Student: How does a small binder grip a helical surface crowded with charged side chains, mostly acidic, with little hydrophobic area between them? The target is a bacterial DNA repair protein, possibly just one domain, and the minibinder has 67 residues.

Target sequence: MRCRRAATQCLVALTLIALTTGCQSVYYGTMEKFGYEKRDLLVSNVEDAREAQQDAKKQFESALEQFIAVTDYQGGDLEKQYRKLKGEYEDSQAQADKVRSRIADVERVAKDLFAEWEAELKQYTSAELRRNSQRQLQDTRARYQQMIAAMKRAERKLDPVLNAFHDRVLYLKHNLNARAIASLRTNRKAIESDIAKLIGDMNLSIAEADRFIQAMSEQK

Starting binder: MSILELLIEVNQLFFSMYINNRLDSRSFRRLRRLRRQLRRMMSPRQYKAFERIYFFQKYLLYRSFRR

The two are predicted to dock like this:
Amino acid sequence: MRCRRAATQCLVALTLIALTTGCQSVYYGTMEKFGYEKRDLLVSNVEDAREAQQDAKKQFESALEQFIAVTDYQGGDLEKQYRKLKGEYEDSQAQADKVRSRIADVERVAKDLFAEWEAELKQYTSAELRRNSQRQLQDTRARYQQMIAAMKRAERKLDPVLNAFHDRVLYLKHNLNARAIASLRTNRKAIESDIAKLIGDMNLSIAEADRFIQAMSEQK
Amino acid sequence: MSILELLIEVNQLFFSMYINNRLDSRSFRRLRRLRRQLRRMMSPRQYKAFERIYFFQKYLLYRSFRR
Repeated sequence: MRCRRAATQCLVALTLIALTTGCQSVYYGTMEKFGYEKRDLLVSNVEDAREAQQDAKKQFESALEQFIAVTDYQGGDLEKQYRKLKGEYEDSQAQADKVRSRIADVERVAKDLFAEWEAELKQYTSAELRRNSQRQLQDTRARYQQMIAAMKRAERKLDPVLNAFHDRVLYLKHNLNARAIASLRTNRKAIESDIAKLIGDMNLSIAEADRFIQAMSEQK
Repeated sequence: MSILELLIEVNQLFFSMYINNRLDSRSFRRLRRLRRQLRRMMSPRQYKAFERIYFFQKYLLYRSFRR
């Protein structure tokens, strides 16, 4: 317990040292940051959101496996199986929170990138360069919209799945017996279907993130 | 490399981008590699704490470029 607190405190202390600089970066940043650097940050945030969805997908698969194991249980330590199932639910909630946070990170940078790009279009004196940049903006926005729609579709399925899973954990908590297991077994297909649909949308989202990342690297 | 050495490098990369007002793909790729190495070396509890700090640092970097 103390070793883990000490390790955590060391990580926090190292991070606090890094947080001490602010005002000058705003001034210099406006001179160097237009377009290209926010584009790199956007791609980096998309990669992080992709990774969060891969991790969440594996976690929901693990949770489903444990739910099946509990509902197929026919002997041994049922309380141990329940505690493992509860842990899978808690881990699934944590992974879902990470997915939401990484998608929000993507949306913030994208909003700023496109707003700046649109404002910069108005500054061109060359009509040819303005048209070229406008076509690139339209293409990039269209690719982004396709990707973010897939991410938001998967995100919307998180709470319904987690709520359905949580209900089953709560039910088993208060009814740690063969009757409750039989009841959960009879309605197991509903949660299996819900998790499968969520994982399917996550797979589509990951594929769209990969397409976006590749398209952005080809524009360089 | 030790966990401490990897953590120092993570902080150095974030600090460098922050103080120089530069974002770049190479730094982000290195940060992702370091995070994966730390994930393999740290306990789950240690990594969870590190990960929260890592993404807070990335958010602060974003804020510095927004203004």

Tutor: The starting design presents mainly its second and third helices to that surface. All structures and effects here are computed, judged by how a structure predictor scores the interface, with nothing measured in a lab.

Student: What happens with asparagine in place of the binder's Arg45?

Tutor: Predicted affinity is essentially unchanged, so the starting design remains the current lead. The pose shifts, but neither side chain at this third-helix position keeps steady contact with the target.

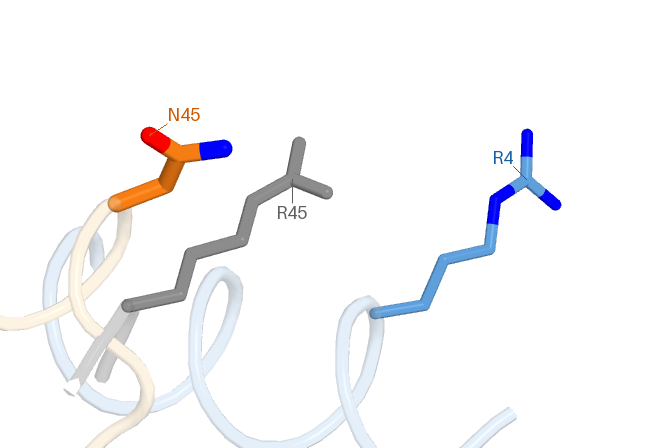
Asparagine in place of Arg45, with the old side chain gray, the new one orange and target Arg4 blue. Throughout, dashed lines are the polar contacts of just the one model drawn; only those that persist from model to model count as bonds in the text.

Student: And glutamate in place of Lys58, in the same helix?

Tutor: Predicted affinity decreases sharply. The lysine rests against target Leu41, hydrogen-bonds to Ser44 and Asn45, and forms a salt bridge with Asp48. The mutant has no reliable pose, probably because glutamate turns that attraction into repulsion.

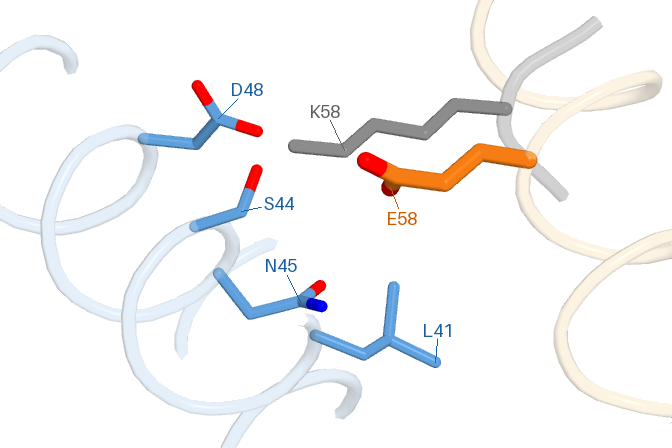
Glutamate in place of Lys58, with target Leu41, Ser44, Asn45 and Asp48.

Student: What about tyrosine in place of Arg35, in the second helix?

Tutor: That mutant is far inferior by the score. Arginine pairs with target Asp48 and Glu51, while tyrosine finds no lasting partner. Binder Arg39 gains a salt bridge to target Glu51, but that apparently cannot replace a positive charge at position 35.

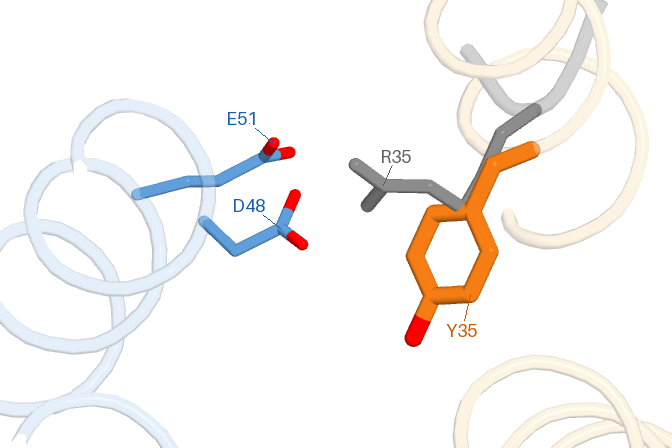
Tyrosine in place of Arg35, with target Asp48 and Glu51.

Student: Suppose we put isoleucine in place of Leu23, glycine in place of Ala49 and aspartate in place of Phe50?

Tutor: There is a large decrease in predicted affinity, and the binder's placement becomes uncertain. Leu23, in a loop, originally touches target Leu41. The other two positions have no steady target contact, though glycine and aspartate could destabilize the third helix. No single substitution can be blamed.

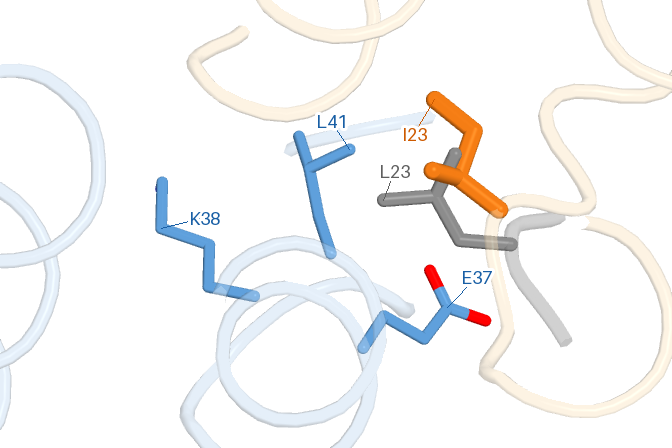
Isoleucine in place of Leu23, overlaid on the earlier pose, with target Glu37, Lys38 and Leu41.

Student: How about glutamine in place of Tyr18 with leucine in place of Phe55?

Tutor: By the score it is much inferior, and no dependable pose emerges. Tyr18, in the first helix, only grazes target Ser25, whereas Phe55, in the third, lies against target Asp48 and Arg102. Losing the Phe55 ring seems the likelier cause, but the pair cannot be separated.

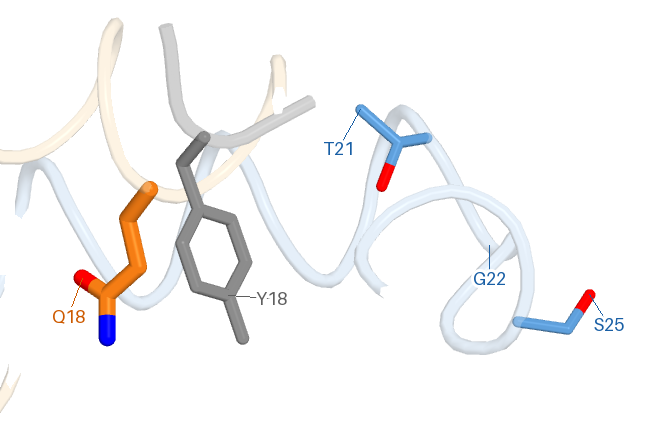
Glutamine in place of Tyr18, with target Thr21, Gly22 and Ser25.

Student: What does phenylalanine in place of Tyr62 do?

Tutor: Predicted affinity increases, and this mutant becomes the current lead. The third-helix ring still nestles among target Leu41, Arg108, Val109 and Asp112, though the hydrogen bond to Asp112 is gone. Perhaps this partly hydrophobic patch prefers a ring without a hydroxyl. The pose also moves: binder Arg39 pairs with target Glu51, binder Phe65 meets target Lys38, and binder Arg66 comes near that lysine's like charge.

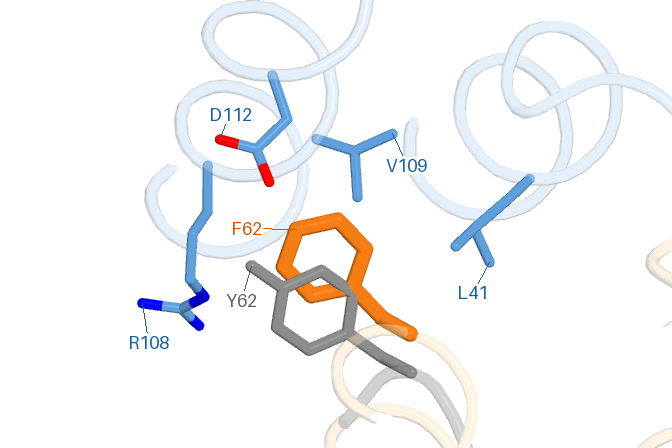
Phenylalanine in place of Tyr62, with target Leu41, Arg108, Val109 and Asp112.

Student: Then isoleucine in place of Tyr18, glutamate in place of Asn20 and lysine in place of Arg66?

Tutor: The combination is superior by the score, and all three are carried forward. Position 18 has no steady contact before or after, while Glu20, also in the first helix, newly brushes target Gly29 and Lys33. In the binder's tail, Lys66 gives up the arginine's salt bridge to target Asp112 and its closeness to target Lys38. Less repulsion may help, but the pose shifts and the credit cannot be divided.

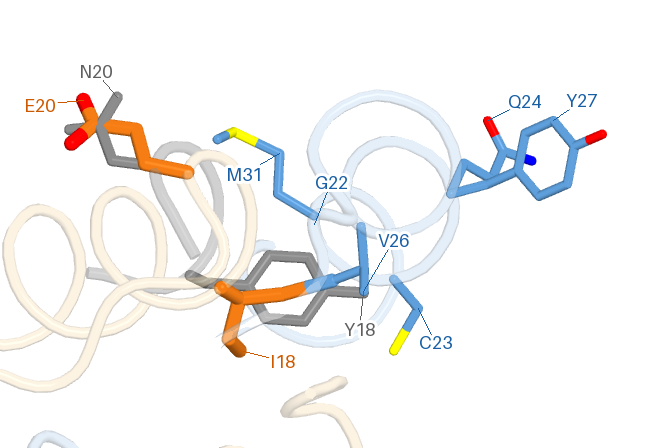
Glutamate in place of Asn20 and isoleucine in place of Tyr18, with target residues including Gln24, Val26, Tyr27 and Met31.

Student: And leucine in place of Phe15?

Tutor: The score stays about level, so the current lead stands. The pose shifts and this first-helix position loses a faint touch on target Thr21, which seems to matter little.

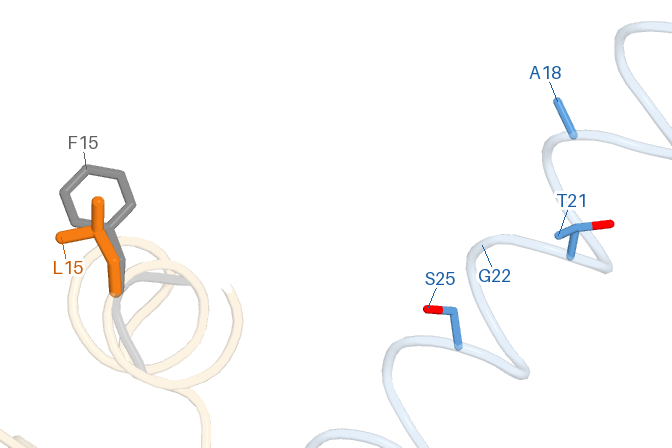
Leucine in place of Phe15, with target Ala18, Thr21, Gly22 and Ser25.

Student: What of threonine in place of Asn11 with lysine in place of Arg35?

Tutor: This pair increases predicted affinity and joins the current lead. Position 11, in the first helix, has no stable target contact either way. Lys35 keeps the salt bridge to target Glu51 but loses the one to Asp48. The positive charge survives, yet the contacts do not explain the gain.

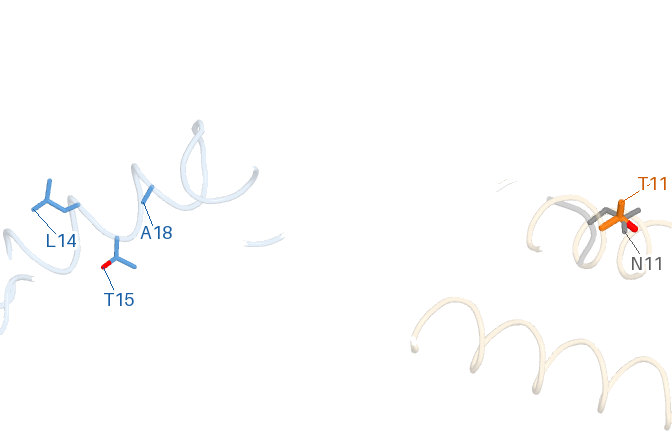
Threonine in place of Asn11, with target Leu14, Thr15 and Ala18.

Student: Now leucine in place of Phe15, leucine in place of Arg63 and histidine in place of Ser64?

Tutor: Predicted affinity holds roughly steady, and none is kept. Neither position 15 nor the pair ending the third helix engages the target consistently, before or after. As the pose adjusts, binder Lys58 gains a hydrogen bond to the backbone of target Ser44, and binder Phe65 trades packing against target Lys38 for a backbone hydrogen bond.

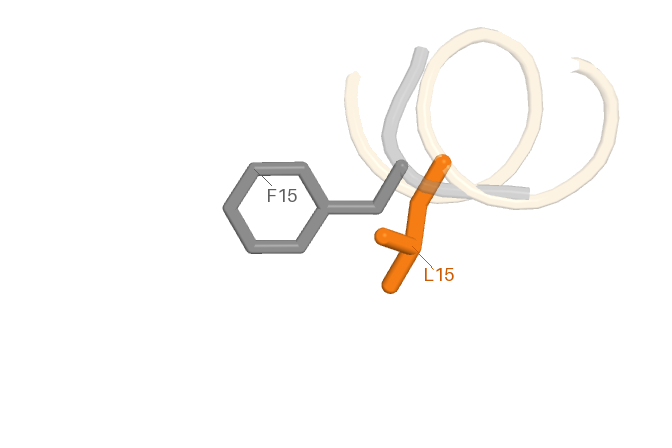
Leucine in place of Phe15, with no target residue near enough to draw.

Student: What if leucine in place of Phe15 comes with glycine in place of Ser25 and lysine in place of Arg39?

Tutor: Predicted affinity decreases. In the second helix, Gly25 keeps the backbone hydrogen bond to target Asp40 but loses serine's bond to target Lys220. Lys39 pairs only with target Asp55, where arginine also reaches Glu51. Position 15 still has no steady partner in the shifted pose, so those losses, or glycine's flexibility, are plausible causes.

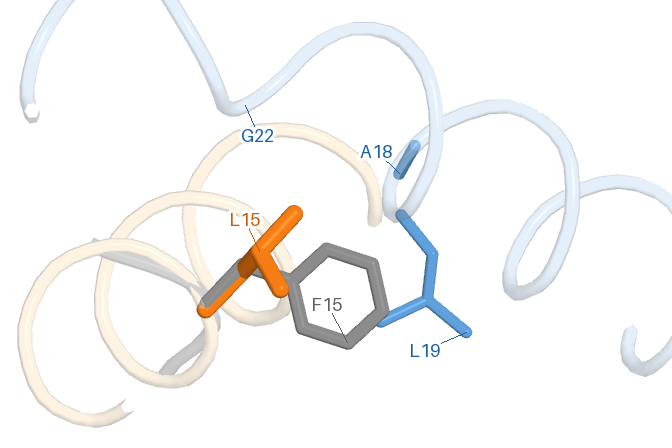
Leucine in place of Phe15, with the old binder overlaid on the new pose beside target Ala18, Leu19 and Gly22.

Student: How do phenylalanine in place of Leu23, valine in place of Phe28 and leucine in place of Phe62 fare?

Tutor: They are far inferior by the score, leaving no trustworthy pose. In the current lead all three touch target Leu41. Leu23 also meets target Glu37 and Lys38, and Phe28, in the second helix, covers target Asp40 and Ser44. The replacements are still hydrophobic, which suggests that shape matters in this cluster.

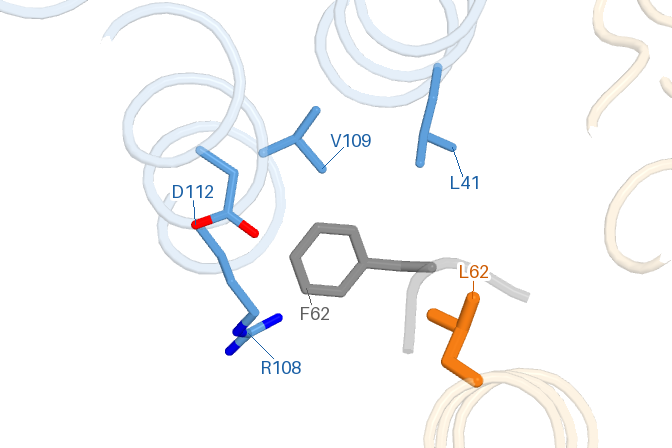
Leucine in place of Phe62, overlaid on the earlier pose, with target Leu41, Arg108, Val109 and Asp112.

Student: And isoleucine in place of Leu4 with tyrosine in place of Phe55?

Tutor: The mutant is inferior by the score. Position 4, in the first helix, makes no lasting contact in either form. Tyr55 keeps phenylalanine's packing against target Asp48 and Arg102, and binder Lys66 gains a salt bridge to target Asp112 as the pose moves. Accommodating the hydroxyl may be costly, but the contacts leave the cause open.

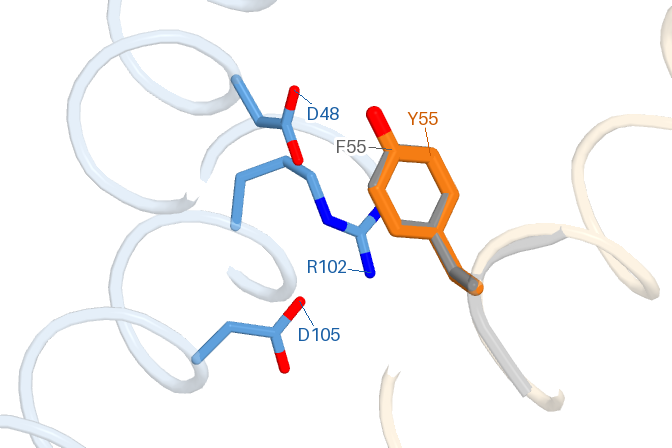
Tyrosine in place of Phe55, with the old binder overlaid on the new pose beside target Asp48, Arg102 and Asp105.

Student: What about just leucine in place of Arg63 and histidine in place of Ser64?

Tutor: Predicted affinity is much the same, so the current lead stays. Position 63 remains unengaged, while His64 now leans on target Val26. Binder Lys58 and Phe65 rearrange as they do when Leu15 accompanies this pair. Binder Arg67 gains a backbone hydrogen bond to target Asp112, and binder Ser25 lets go of target Lys220. These changes may cancel out.

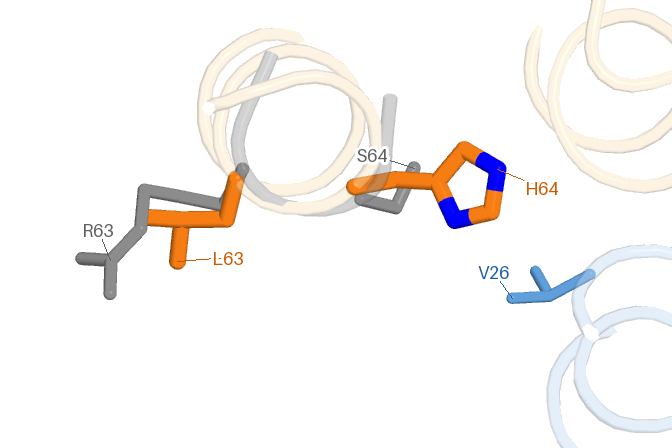
Histidine in place of Ser64 and leucine in place of Arg63, with the old binder overlaid on the new pose beside target Val26.

Student: What follows from tyrosine in place of Phe28?

Tutor: A steep decrease in predicted affinity. The ring still covers target Asp40, Leu41 and Ser44, but the pose shifts. Binder Ser25 loses its hydrogen bonds to target Asp40 and Lys220, although binder Lys66 gains a salt bridge to target Asp112. The added hydroxyl probably fits poorly here and displaces its neighbors.

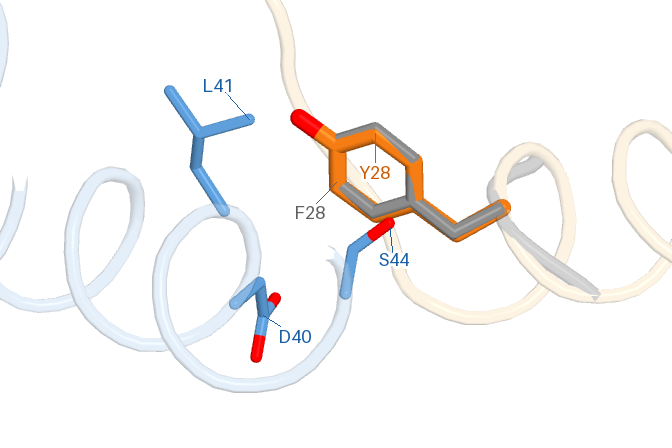
Tyrosine in place of Phe28, with the old binder overlaid on the new pose beside target Asp40, Leu41 and Ser44.

Student: And methionine in place of Lys35, leucine in place of Phe55 and glutamine in place of Phe62?

Tutor: Predicted affinity decreases greatly, and the binder cannot be placed with confidence. The mutant removes the charge facing target Glu51, the ring against target Asp48 and Arg102, and the ring beside target Leu41 and Val109. Any of these losses could contribute.

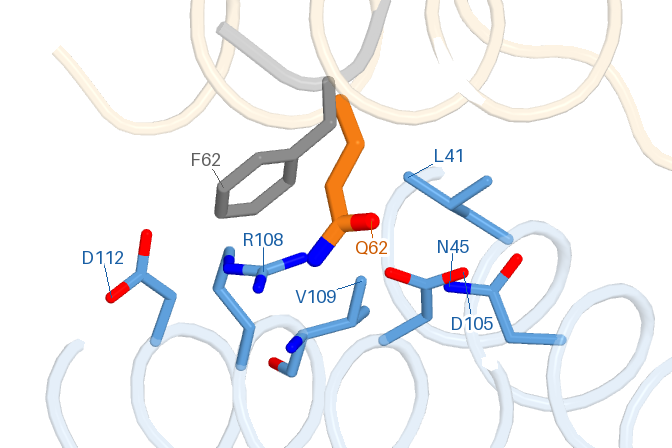
Glutamine in place of Phe62, overlaid on the earlier pose, with target residues including Leu41, Arg108, Val109 and Asp112.

Student: Which design comes out best overall?

Tutor: The one carrying Thr11, Ile18, Glu20, Lys35, Phe62 and Lys66. It is far superior to the start by the score, and its interface is confidently predicted.

Final binder: MSILELLIEVTQLFFSMIIENRLDSRSFRRLRRLKRQLRRMMSPRQYKAFERIYFFQKYLLFRSFKR

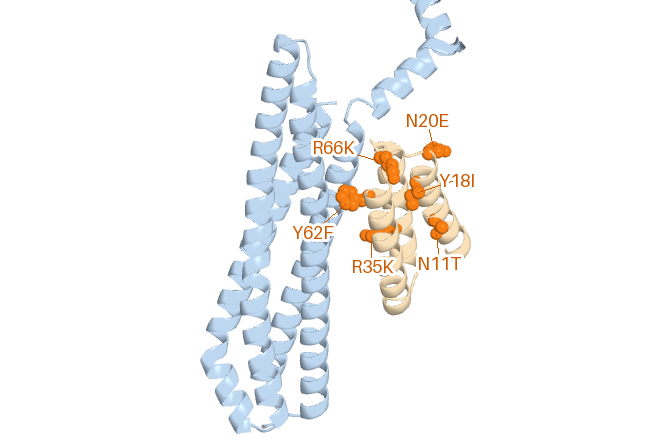
The whole final complex, with the target pale blue, the binder pale orange and side chains that differ from the start as orange spheres.

Student: So what does this target want from a binder?

Tutor: The predictions favor a well-fitted hydrophobic cluster around target Leu41, made of binder Leu23, Phe28 and Phe62. Further packing comes from binder Phe55 on target Asp48 and Arg102, binder Tyr59 on target Arg108, and binder Phe65 on target Glu37 and Lys38.

They also favor positive side chains along the acidic helix: binder Arg32, Lys58, Lys35 and Arg39 face target Glu47, Asp48, Glu51 and Asp55 respectively, with the clearest evidence at positions 35 and 58. Binder Ser25 adds hydrogen bonds, and the binder's own Glu51 pairs with target Lys98.

The substitutions tried at binder positions 15, 45, 63 and 64 appear to matter little. The predictions argue against reversing the charge at 58, removing it at 35, or putting a hydroxyl on the ring at 62 and especially 28. Less certainly, since the evidence comes from combined substitutions, they disfavor tyrosine at 55 and nonaromatic side chains at 28, 55 and 62.